Swapping Side Chains on a Minibinder for an MD-2-Related Lipid-Recognition Protein

The target is an MD-2-related lipid-recognition domain-containing protein from Anura, the frogs and toads. The binder is a minibinder of 73 residues. Structures and outcomes here are all computed, not measured: the effects described are what a structural model considers likely, and no experiment has checked them.

Target sequence: MKNFVIFLIISQLLFPGEMKEWPTHTICKTEEVEAYYKSCDPMQDAGLSMDPCYRSLGKRLMAKIGVILRQDINLLYMNSRIGYNGVYLFHEEKTLCEKTAPKFSFCGKKKGEFVLYNHSVKIGGPSLPKGEYFINLELINENNYIIACVNFTVYSHPTV

Starting binder sequence: MTGENPSHKEFKKEAKRKGLSLYELYEEIKGKSKVLFSIETDDYIINILQDKDGRIYLAIIDEEGKVFLFLLK

This is the structural model for those sequences.
Amino acid sequence: MKNFVIFLIISQLLFPGEMKEWPTHTICKTEEVEAYYKSCDPMQDAGLSMDPCYRSLGKRLMAKIGVILRQDINLLYMNSRIGYNGVYLFHEEKTLCEKTAPKFSFCGKKKGEFVLYNHSVKIGGPSLPKGEYFINLELINENNYIIACVNFTVYSHPTV
Amino acid sequence: MTGENPSHKEFKKEAKRKGLSLYELYEEIKGKSKVLFSIETDDYIINILQDKDGRIYLAIIDEEGKVFLFLLK
Repeated sequence: MKNFVIFLIISQLLFPGEMKEWPTHTICKTEEVEAYYKSCDPMQDAGLSMDPCYRSLGKRLMAKIGVILRQDINLLYMNSRIGYNGVYLFHEEKTLCEKTAPKFSFCGKKKGEFVLYNHSVKIGGPSLPKGEYFINLELINENNYIIACVNFTVYSHPTV
Repeated sequence: MTGENPSHKEFKKEAKRKGLSLYELYEEIKGKSKVLFSIETDDYIINILQDKDGRIYLAIIDEEGKVFLFLLK
């Protein structure tokens, strides 16, 4: 009993300053647009790429997202948040994985598996308006465990 | 999150005053605007629109047709 309590106290003293902060990764950097991501999952970094890195008129982009599952994902919920110039605009919770008729190939995968998800994105219009865009995606399973969490920051400086 | 965005709340009030759904109000604004930027995925359409008065709107439409509408500028 006493040794267990001492262990808990020591652990709390050691862990407050050891919380991992993941590096900011560059998705795209052009003269007009800079896009970055950073994992907000305390337990792992995330793999993300976009190909092509920046839109061409009428082209589709392929976003690739990779994470290691630290728990099963029998049920999966996504919280999405979008902000502009420091003001939060949008928050929505969606169910991505249900017990029946799974919508996505990653639904039902088990602890220890690596998930690589490819997503096609169509981008249109002449330019993203000037400003700072923030996007947070947080995925939580049936145990309220963070499966993945990513913060995106996009800076736009259009010449026109 | 800090609650519902004020401009979205004001657009909901405007739609109600006009007897329109948010989707119908969005279509009205889109018809009077040019599309500056758009993102289309399987789940969402996101449009950034500019009307002739220079107002800039962010519109998010989910796969069920639910609309979120915001004023950026």

In the starting model, the binder lays a small sheet against the target. Its first strand runs beside target residues Lys122 to Ser127, where Leu36, Ser38 and Glu40 form backbone-to-backbone hydrogen bonds, and Phe37 sits among Ile123, Ser127 and Leu128. Farther along, Ile60, Phe68, Phe70 and Leu72 cover a greasy patch around Tyr84, Leu89 and Phe90. Near the binder's start, the Asn5 side chain hydrogen-bonds to the backbone of Tyr88. Charges frame the site: binder Asp43 and Glu63 pair with target Lys103, while binder Asp62 lies close to target Glu92, which is also negative. Each mutant below is compared with the current lead, which at first is this design.

1. Problem: What happens when S38L + D62Y puts a greasy side chain in the first strand and an aromatic one in the third? Solution: The double mutant is predicted to be neutral, and the starting design remains the current lead. Leu38 keeps the backbone bond to Gly124 and rests against it, but the serine side chain's own hydrogen bond is gone. Tyr62 removes a negative charge near Glu92 yet makes only light contact with Phe90 and Glu92. Gains and losses may simply offset each other.

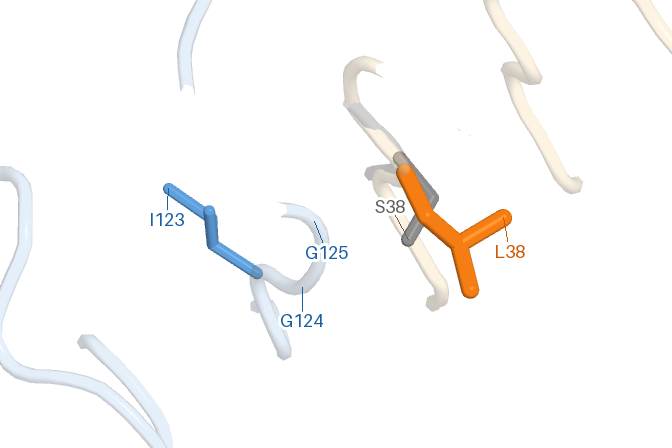
Close-up of S38L, with the old side chain in gray, the new one orange, and target residues Ile123, Gly124 and Gly125 in blue. Dashes in these pictures mark polar contacts in a single prediction; the discussion ignores those that don't recur across predictions.

2. Problem: Asp62 lies near target Glu92. What does D62N do, keeping the size but dropping the charge? Solution: The mutant is a better predicted binder and becomes the current lead. Asn62 now hydrogen-bonds to Glu92, where the aspartate had only placed like charges side by side. The swap probably helps because a neutral, polar side chain suits an acidic neighbor. The gain comes even though Asp43 loses its salt bridge with Lys103 in this model.

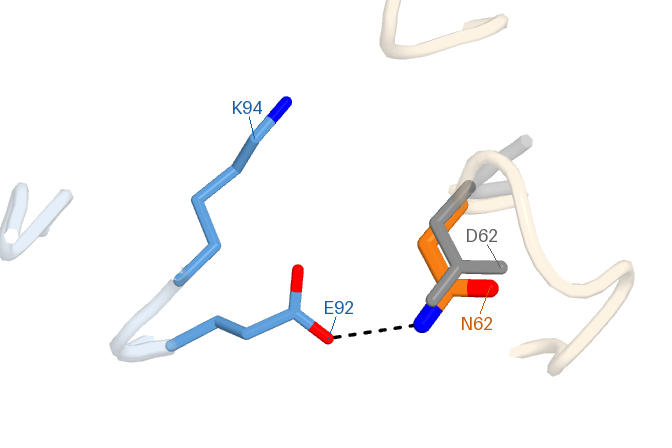
Close-up of D62N with target residues Glu92 and Lys94.

3. Problem: Can the first strand accept a charge, and the loop after the third strand a proline, in I39E + E63P? Solution: This pair is strongly deleterious in the prediction, so the current lead stays. Ile39 had touched Val121 and Lys122 only lightly, while Glu63 had formed salt bridges with Lys94 and Lys103. The mutant has no reliable modelled placement, so its new contacts cannot be read. Losing the charge pairing at position 63 may contribute, but the two swaps cannot be separated.

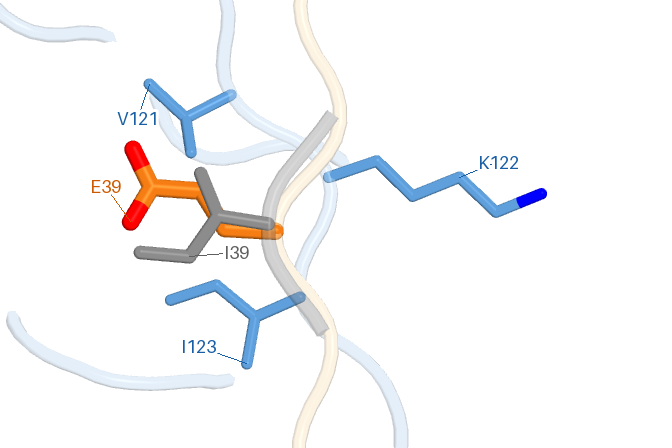
Close-up of I39E with target residues Val121, Lys122 and Ile123.

4. Problem: Asn5 sits in the loop near the binder's start. Does N5Q, one carbon longer with the same chemical group, do the same job? Solution: No, it is a poorer predicted binder, and the lead is unchanged. Gln5 still rests on Leu89 but loses the side-chain hydrogen bond to the backbone of Tyr88. The extra length probably puts the polar group in the wrong place.

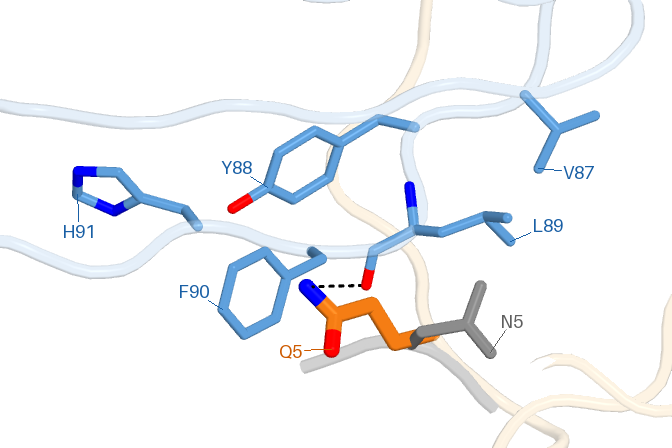
Close-up of N5Q with target residues Val87, Tyr88, Leu89, Phe90 and His91.

5. Problem: What if F37D replaces the first strand's large aromatic side chain with a small, charged one? Solution: Predicted affinity is much lower, and the swap is dropped. Phe37 had nestled against Tyr54, Ile123, Ser127 and Leu128; with aspartate, the model no longer settles on a dependable pose. A negative charge is likely a poor replacement for a ring in such largely greasy surroundings.

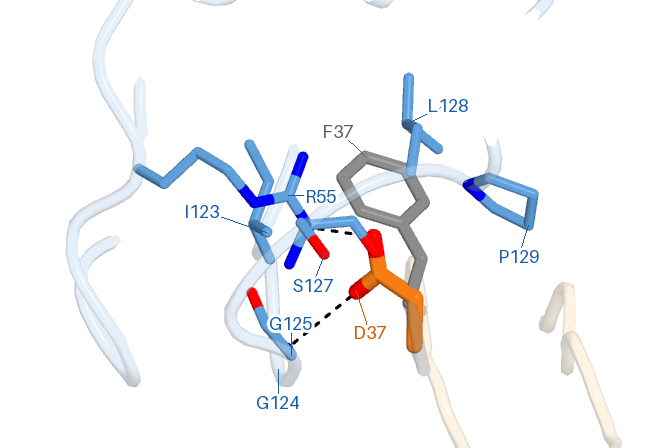
Close-up of F37D with target residues Arg55, Ile123, Gly124, Gly125, Ser127, Leu128 and Pro129.

6. Problem: How does S38Y + K73Q fare, with a big aromatic side chain in the first strand and a neutral one at the binder's end? Solution: The modelled interaction gets stronger, and both swaps enter the current lead. Tyr38 spreads over Lys122, Ile123, Gly124 and Gly125 and keeps the backbone bond to Gly124, though serine's side-chain bond is lost. Position 73 has no steady contact before or after. The larger contact surface of tyrosine is a plausible source of the gain, but no mutant tests either swap alone.

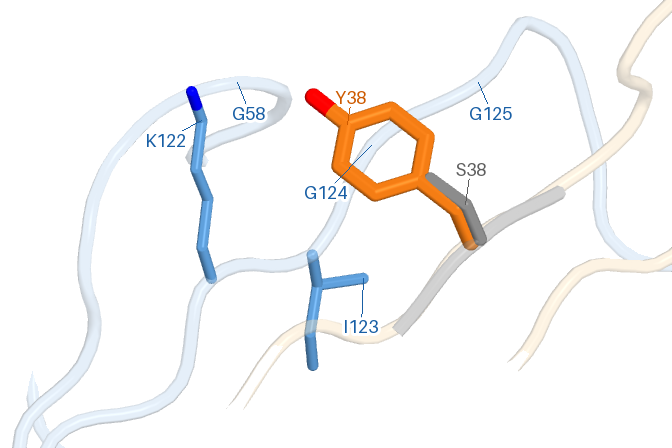
Close-up of S38Y with target residues Gly58, Lys122, Ile123, Gly124 and Gly125.

7. Problem: Does reversing a charge in the loop after the third strand, with E64K, matter? Solution: The predicted effect is neutral, and the lead stays as it was. Neither glutamate nor lysine reaches the target steadily here, which probably explains why the reversal makes so little difference.

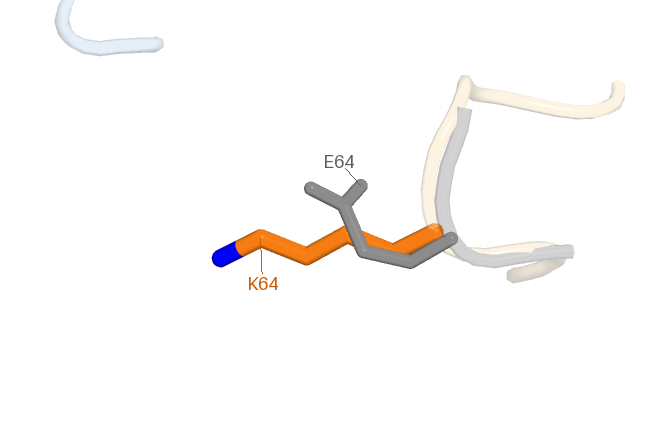
Close-up of E64K, where no target residue is close enough to be drawn.

8. Problem: Thr2 lies in the loose stretch at the binder's start. What does T2N change? Solution: Essentially nothing in predicted affinity, so the lead is kept. Neither side chain holds a steady contact with the target. Tyr44 does settle against Lys94 in the new model, but that shift brings no predicted benefit.

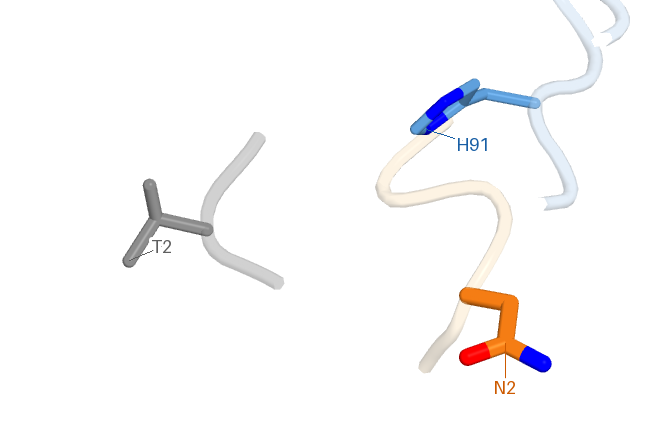
Close-up of T2N, with the old binder laid onto the new pose and target residue His91 drawn.

9. Problem: F68Y adds a single hydroxyl group to an aromatic side chain in the fourth strand. Is that useful beside Phe90 and Glu92? Solution: The mutant is predicted to match the lead, which is retained. Tyr68 keeps its predecessor's contact with Phe90 and adds a hydrogen bond to Glu92. The contacts do not explain why this extra bond fails to pay off.

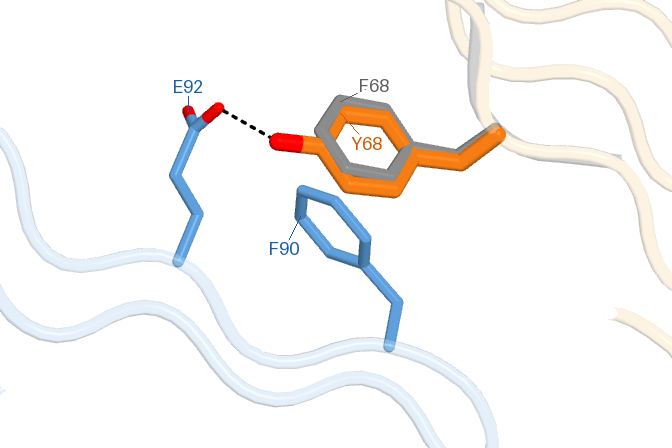
Close-up of F68Y with target residues Phe90 and Glu92.

10. Problem: What follows from D43H + I56V, which removes a loop acid and trims a third-strand side chain? Solution: The modelled interface neither improves nor deteriorates, and the lead stands. Asp43 had salt bridges with Lys94 and Lys103; His43 leans on Phe104 instead. Val56, being smaller, only grazes Pro129, which isoleucine had covered more fully. The new aromatic contact may make up for the lost charge pairing, though the pair hides each swap's share.

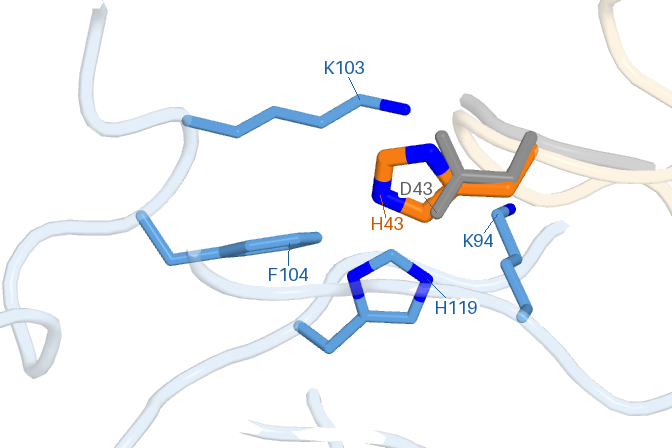
Close-up of D43H with target residues Lys94, Lys103, Phe104 and His119.

11. Problem: Leu36 opens the first strand's pairing with the target. Can L36K put a charge there? Solution: It can, with no predicted gain or loss, and the lead is unchanged. The backbone bond to Ser127 survives, and the lysine lies against Pro129. The long carbon chain of lysine probably lets it stand in for leucine at this spot.

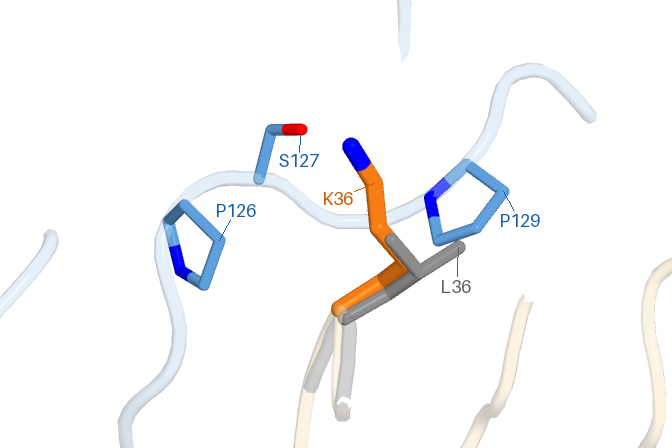
Close-up of L36K with target residues Pro126, Ser127 and Pro129.

12. Problem: How does the greasy patch respond to I60P + L72I, one swap in the third strand and one in the fourth? Solution: This is a poorer predicted binder, and neither swap is kept. Pro60 still meets Phe90 and Ile72 still meets Tyr84, so the direct contacts do not account for the drop. Proline often disturbs strands, which may be the cause, but the pairing leaves that open.

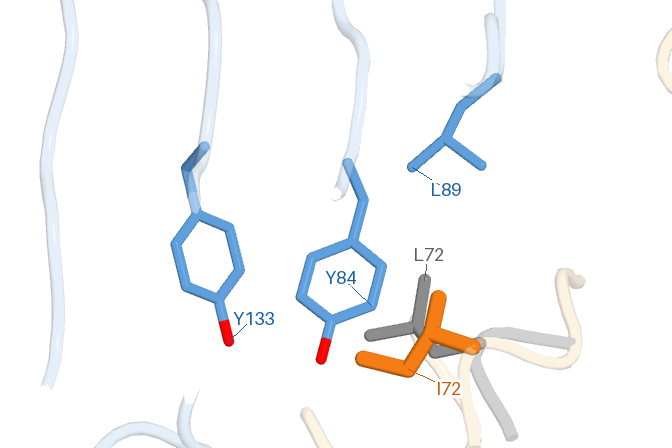
Close-up of L72I with target residues Tyr84, Leu89 and Tyr133.

13. Problem: D43A + L58M shortens a charged loop side chain and puts a flexible one in the third strand. What is the result? Solution: Predicted affinity is higher, and both swaps join the current lead. Ala43 gives up the salt bridges with Lys94 and Lys103 but still touches Lys94. Met58 reaches Ile82, Leu89 and Tyr133, where leucine had only brushed Leu89. Nearby, Asp42 gains hydrogen bonds to Tyr117 and, through its own backbone, to His119. Methionine's longer greasy side chain may account for part of the gain, but the two swaps were not tested apart.

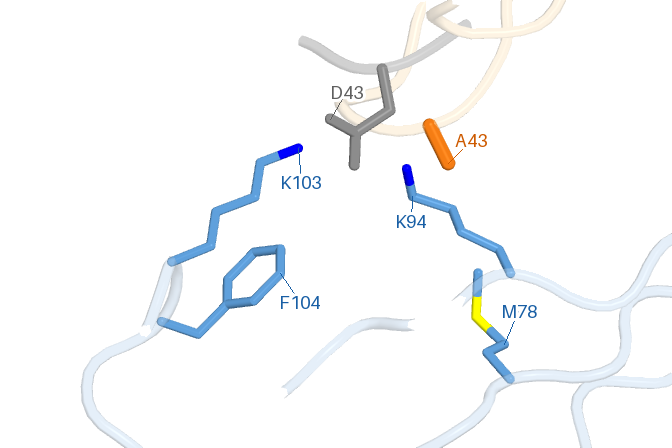
Close-up of D43A with target residues Met78, Lys94, Lys103 and Phe104.

14. Problem: Does N5I + Y38N, greasy for polar in the loop and polar for aromatic in the strand, hold up? Solution: The modelled interaction gets weaker, so the lead remains. Ile5 keeps Leu89 but cannot make asparagine's side-chain bond to the backbone of Tyr88. Asn38 retains the backbone bond to Gly124 but no longer covers Lys122 and Ile123. Either loss could contribute.

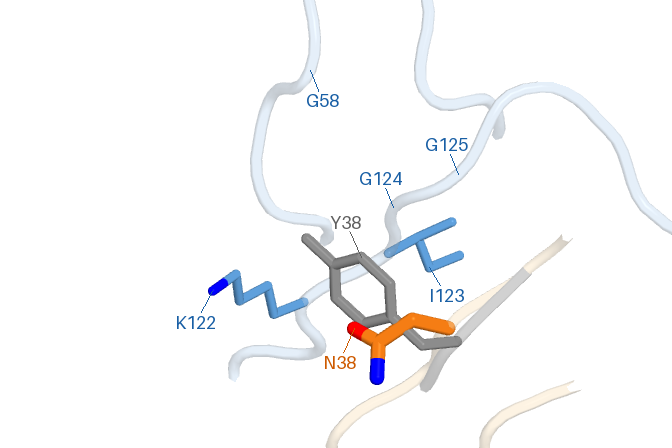
Close-up of Y38N with target residues Gly58, Lys122, Ile123, Gly124 and Gly125.

15. Problem: What if the greasy patch is reshaped with I60L + L72F, keeping both positions nonpolar? Solution: The pair is predicted to be highly deleterious and is discarded. Leu60 still touches Phe90, and Phe72 even adds Tyr133 to Tyr84 and Leu89. Elsewhere, though, Ala43 loses Lys94, Tyr44 loses Ser80 and Ile56 loses Pro129. The bulkier ring may push the binder out of its earlier fit, though the swaps cannot be told apart.

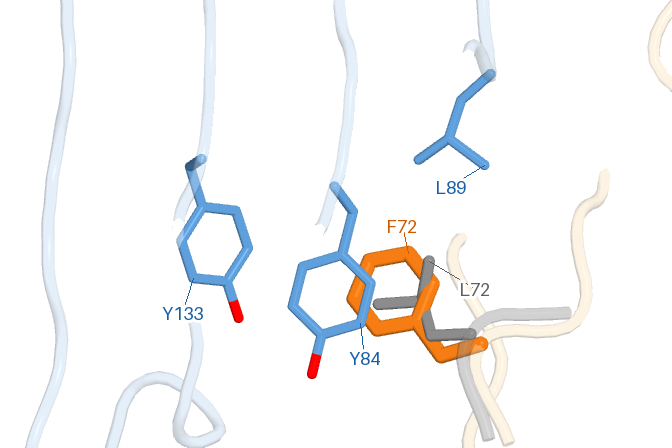
Close-up of L72F with target residues Tyr84, Leu89 and Tyr133.

16. Problem: Is I60M, a single swap to a longer and more flexible side chain, tolerated in the third strand? Solution: It is a poorer predicted binder, and isoleucine stays in the lead. Met60 keeps Phe90 and adds Ile82, but Met58 loses Ile82, Tyr44 loses Ser80 and Asn62 loses its hydrogen bond to Glu92. The change in shape probably costs more around it than it earns directly.

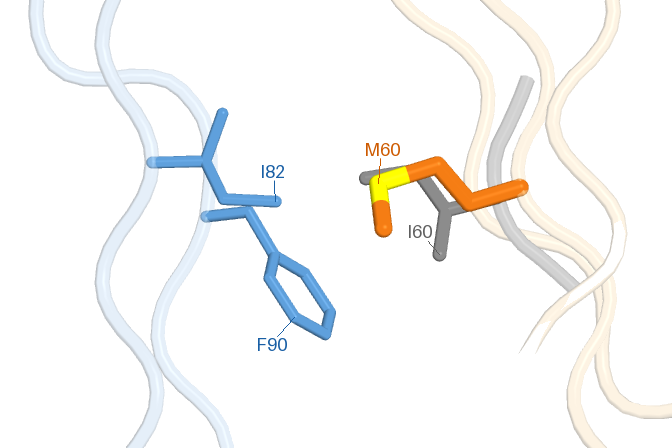
Close-up of I60M with target residues Ile82 and Phe90.

17. Problem: What does Y38T + I48R do, shrinking one strand side chain and charging another? Solution: The modelled interface deteriorates badly, and the lead is untouched. Tyr38 had covered Lys122, Ile123 and Gly124, and Ile48 had rested on Pro129. The model finds no trustworthy position for the mutant, so there are no new contacts to compare. Losing the broad aromatic surface may matter, as may the new charge; this pair cannot say which.

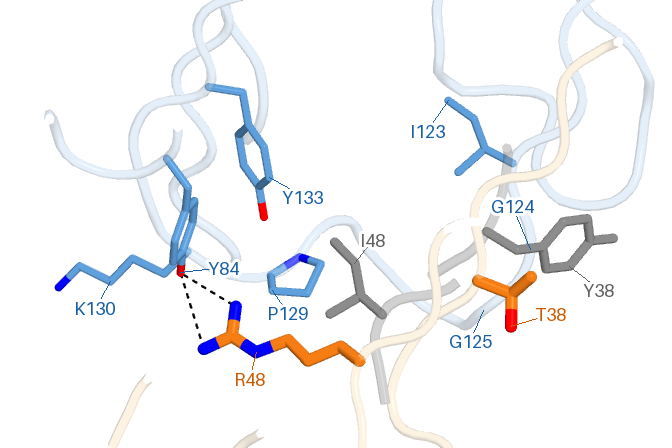
Close-up of Y38T and I48R with target residues Tyr84, Ile123, Gly124, Gly125, Pro129, Lys130 and Tyr133.

18. Problem: Would tyrosines serve at two familiar places, in N5Y + F37Y? Solution: Predicted affinity is lower, and the lead holds. Tyr5 spreads over Tyr88, Leu89 and Phe90 but loses asparagine's hydrogen bond. Tyr37 keeps its predecessor's neighbors and adds Gly124. Meanwhile Thr41 and the backbone of Asp42 let go of His119. The missing bond at position 5 is a likely factor, but the part played by Tyr37 is unknown.

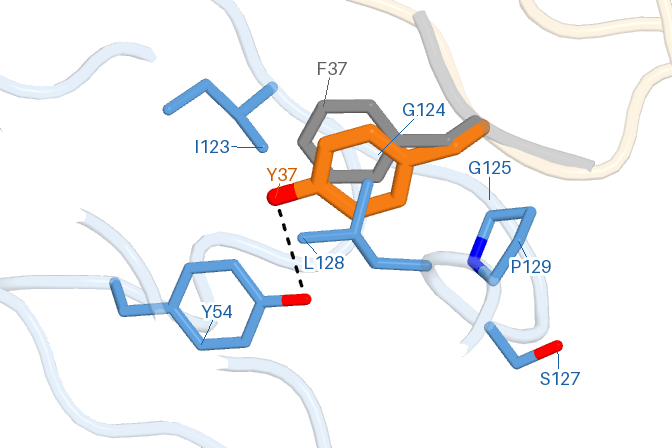
Close-up of F37Y with target residues Tyr54, Ile123, Gly124, Gly125, Ser127, Leu128 and Pro129.

19. Problem: Glu40 ends the first strand's backbone pairing, beside target Lys122. Does E40L, which removes its charge, matter? Solution: The swap is predicted to be neutral and is not carried forward. Leu40 keeps both the backbone bond and the side-chain contact with Lys122. Small changes elsewhere, with Met1 gaining Tyr88 while Thr41 and Tyr44 each lose a contact, seem to balance out.

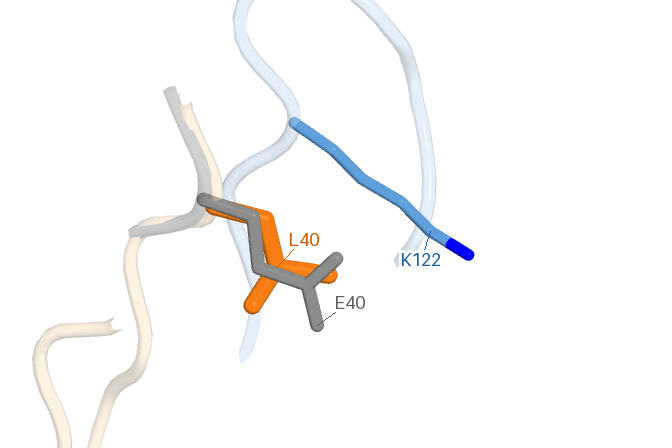
Close-up of E40L with target residue Lys122.

The last lead is therefore the overall best: the starting design plus S38Y, D43A, L58M, D62N and K73Q. It is a far better predicted binder than the start, though whether it binds in reality is unknown.

Final binder sequence: MTGENPSHKEFKKEAKRKGLSLYELYEEIKGKSKVLFYIETDAYIINILQDKDGRIYMAIINEEGKVFLFLLQ

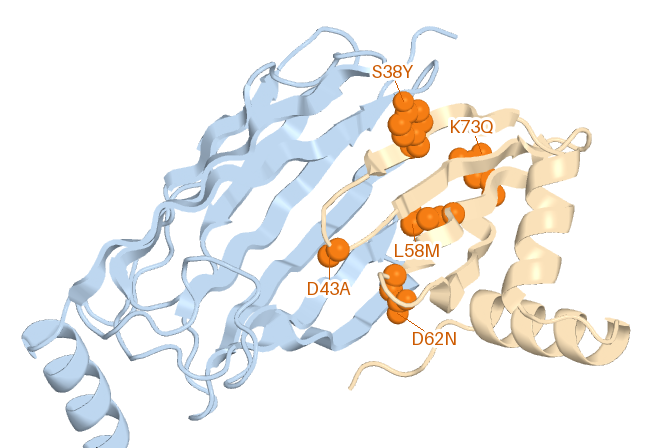
The whole final complex, with the target in pale blue, the binder in pale orange, and the side chains that differ from the start as orange spheres.

What does this target want from a binder? The predictions favor a first strand that pairs with the backbone from Lys122 to Ser127 and carries aromatic side chains. At position 37 phenylalanine is the safest choice: aspartate alone is strongly disfavored, and tyrosine fell short only in company with N5Y. At position 38 a broad tyrosine looks best, though every test there included a second swap.

Position 5 wants asparagine, whose side chain bonds to the backbone of Tyr88. Glutamine alone is worse, and isoleucine and tyrosine both appear in weaker pairs. Position 62, facing Glu92, favors a neutral side chain that can hydrogen-bond, and asparagine clearly beats aspartate there.

The greasy patch around Leu89 and Phe90 wants a close fit, not just more grease. Isoleucine suits position 60, since methionine alone is worse and both pairs that changed it lost ground. Leucine at 72 was changed only in those same pairs, so its own importance is unsettled. Methionine at 58 looks promising, but it arrived together with D43A.

Some places are forgiving. Positions 2 and 64 make no steady contact, and single swaps at 36, 40 and 68 leave the prediction level. The acid at 43 also seems dispensable, at least in the two pairs that removed it. The main things to avoid are a negative charge beside Glu92, a charge in place of Phe37, and swaps that add a contact at one point while loosening the fit around it.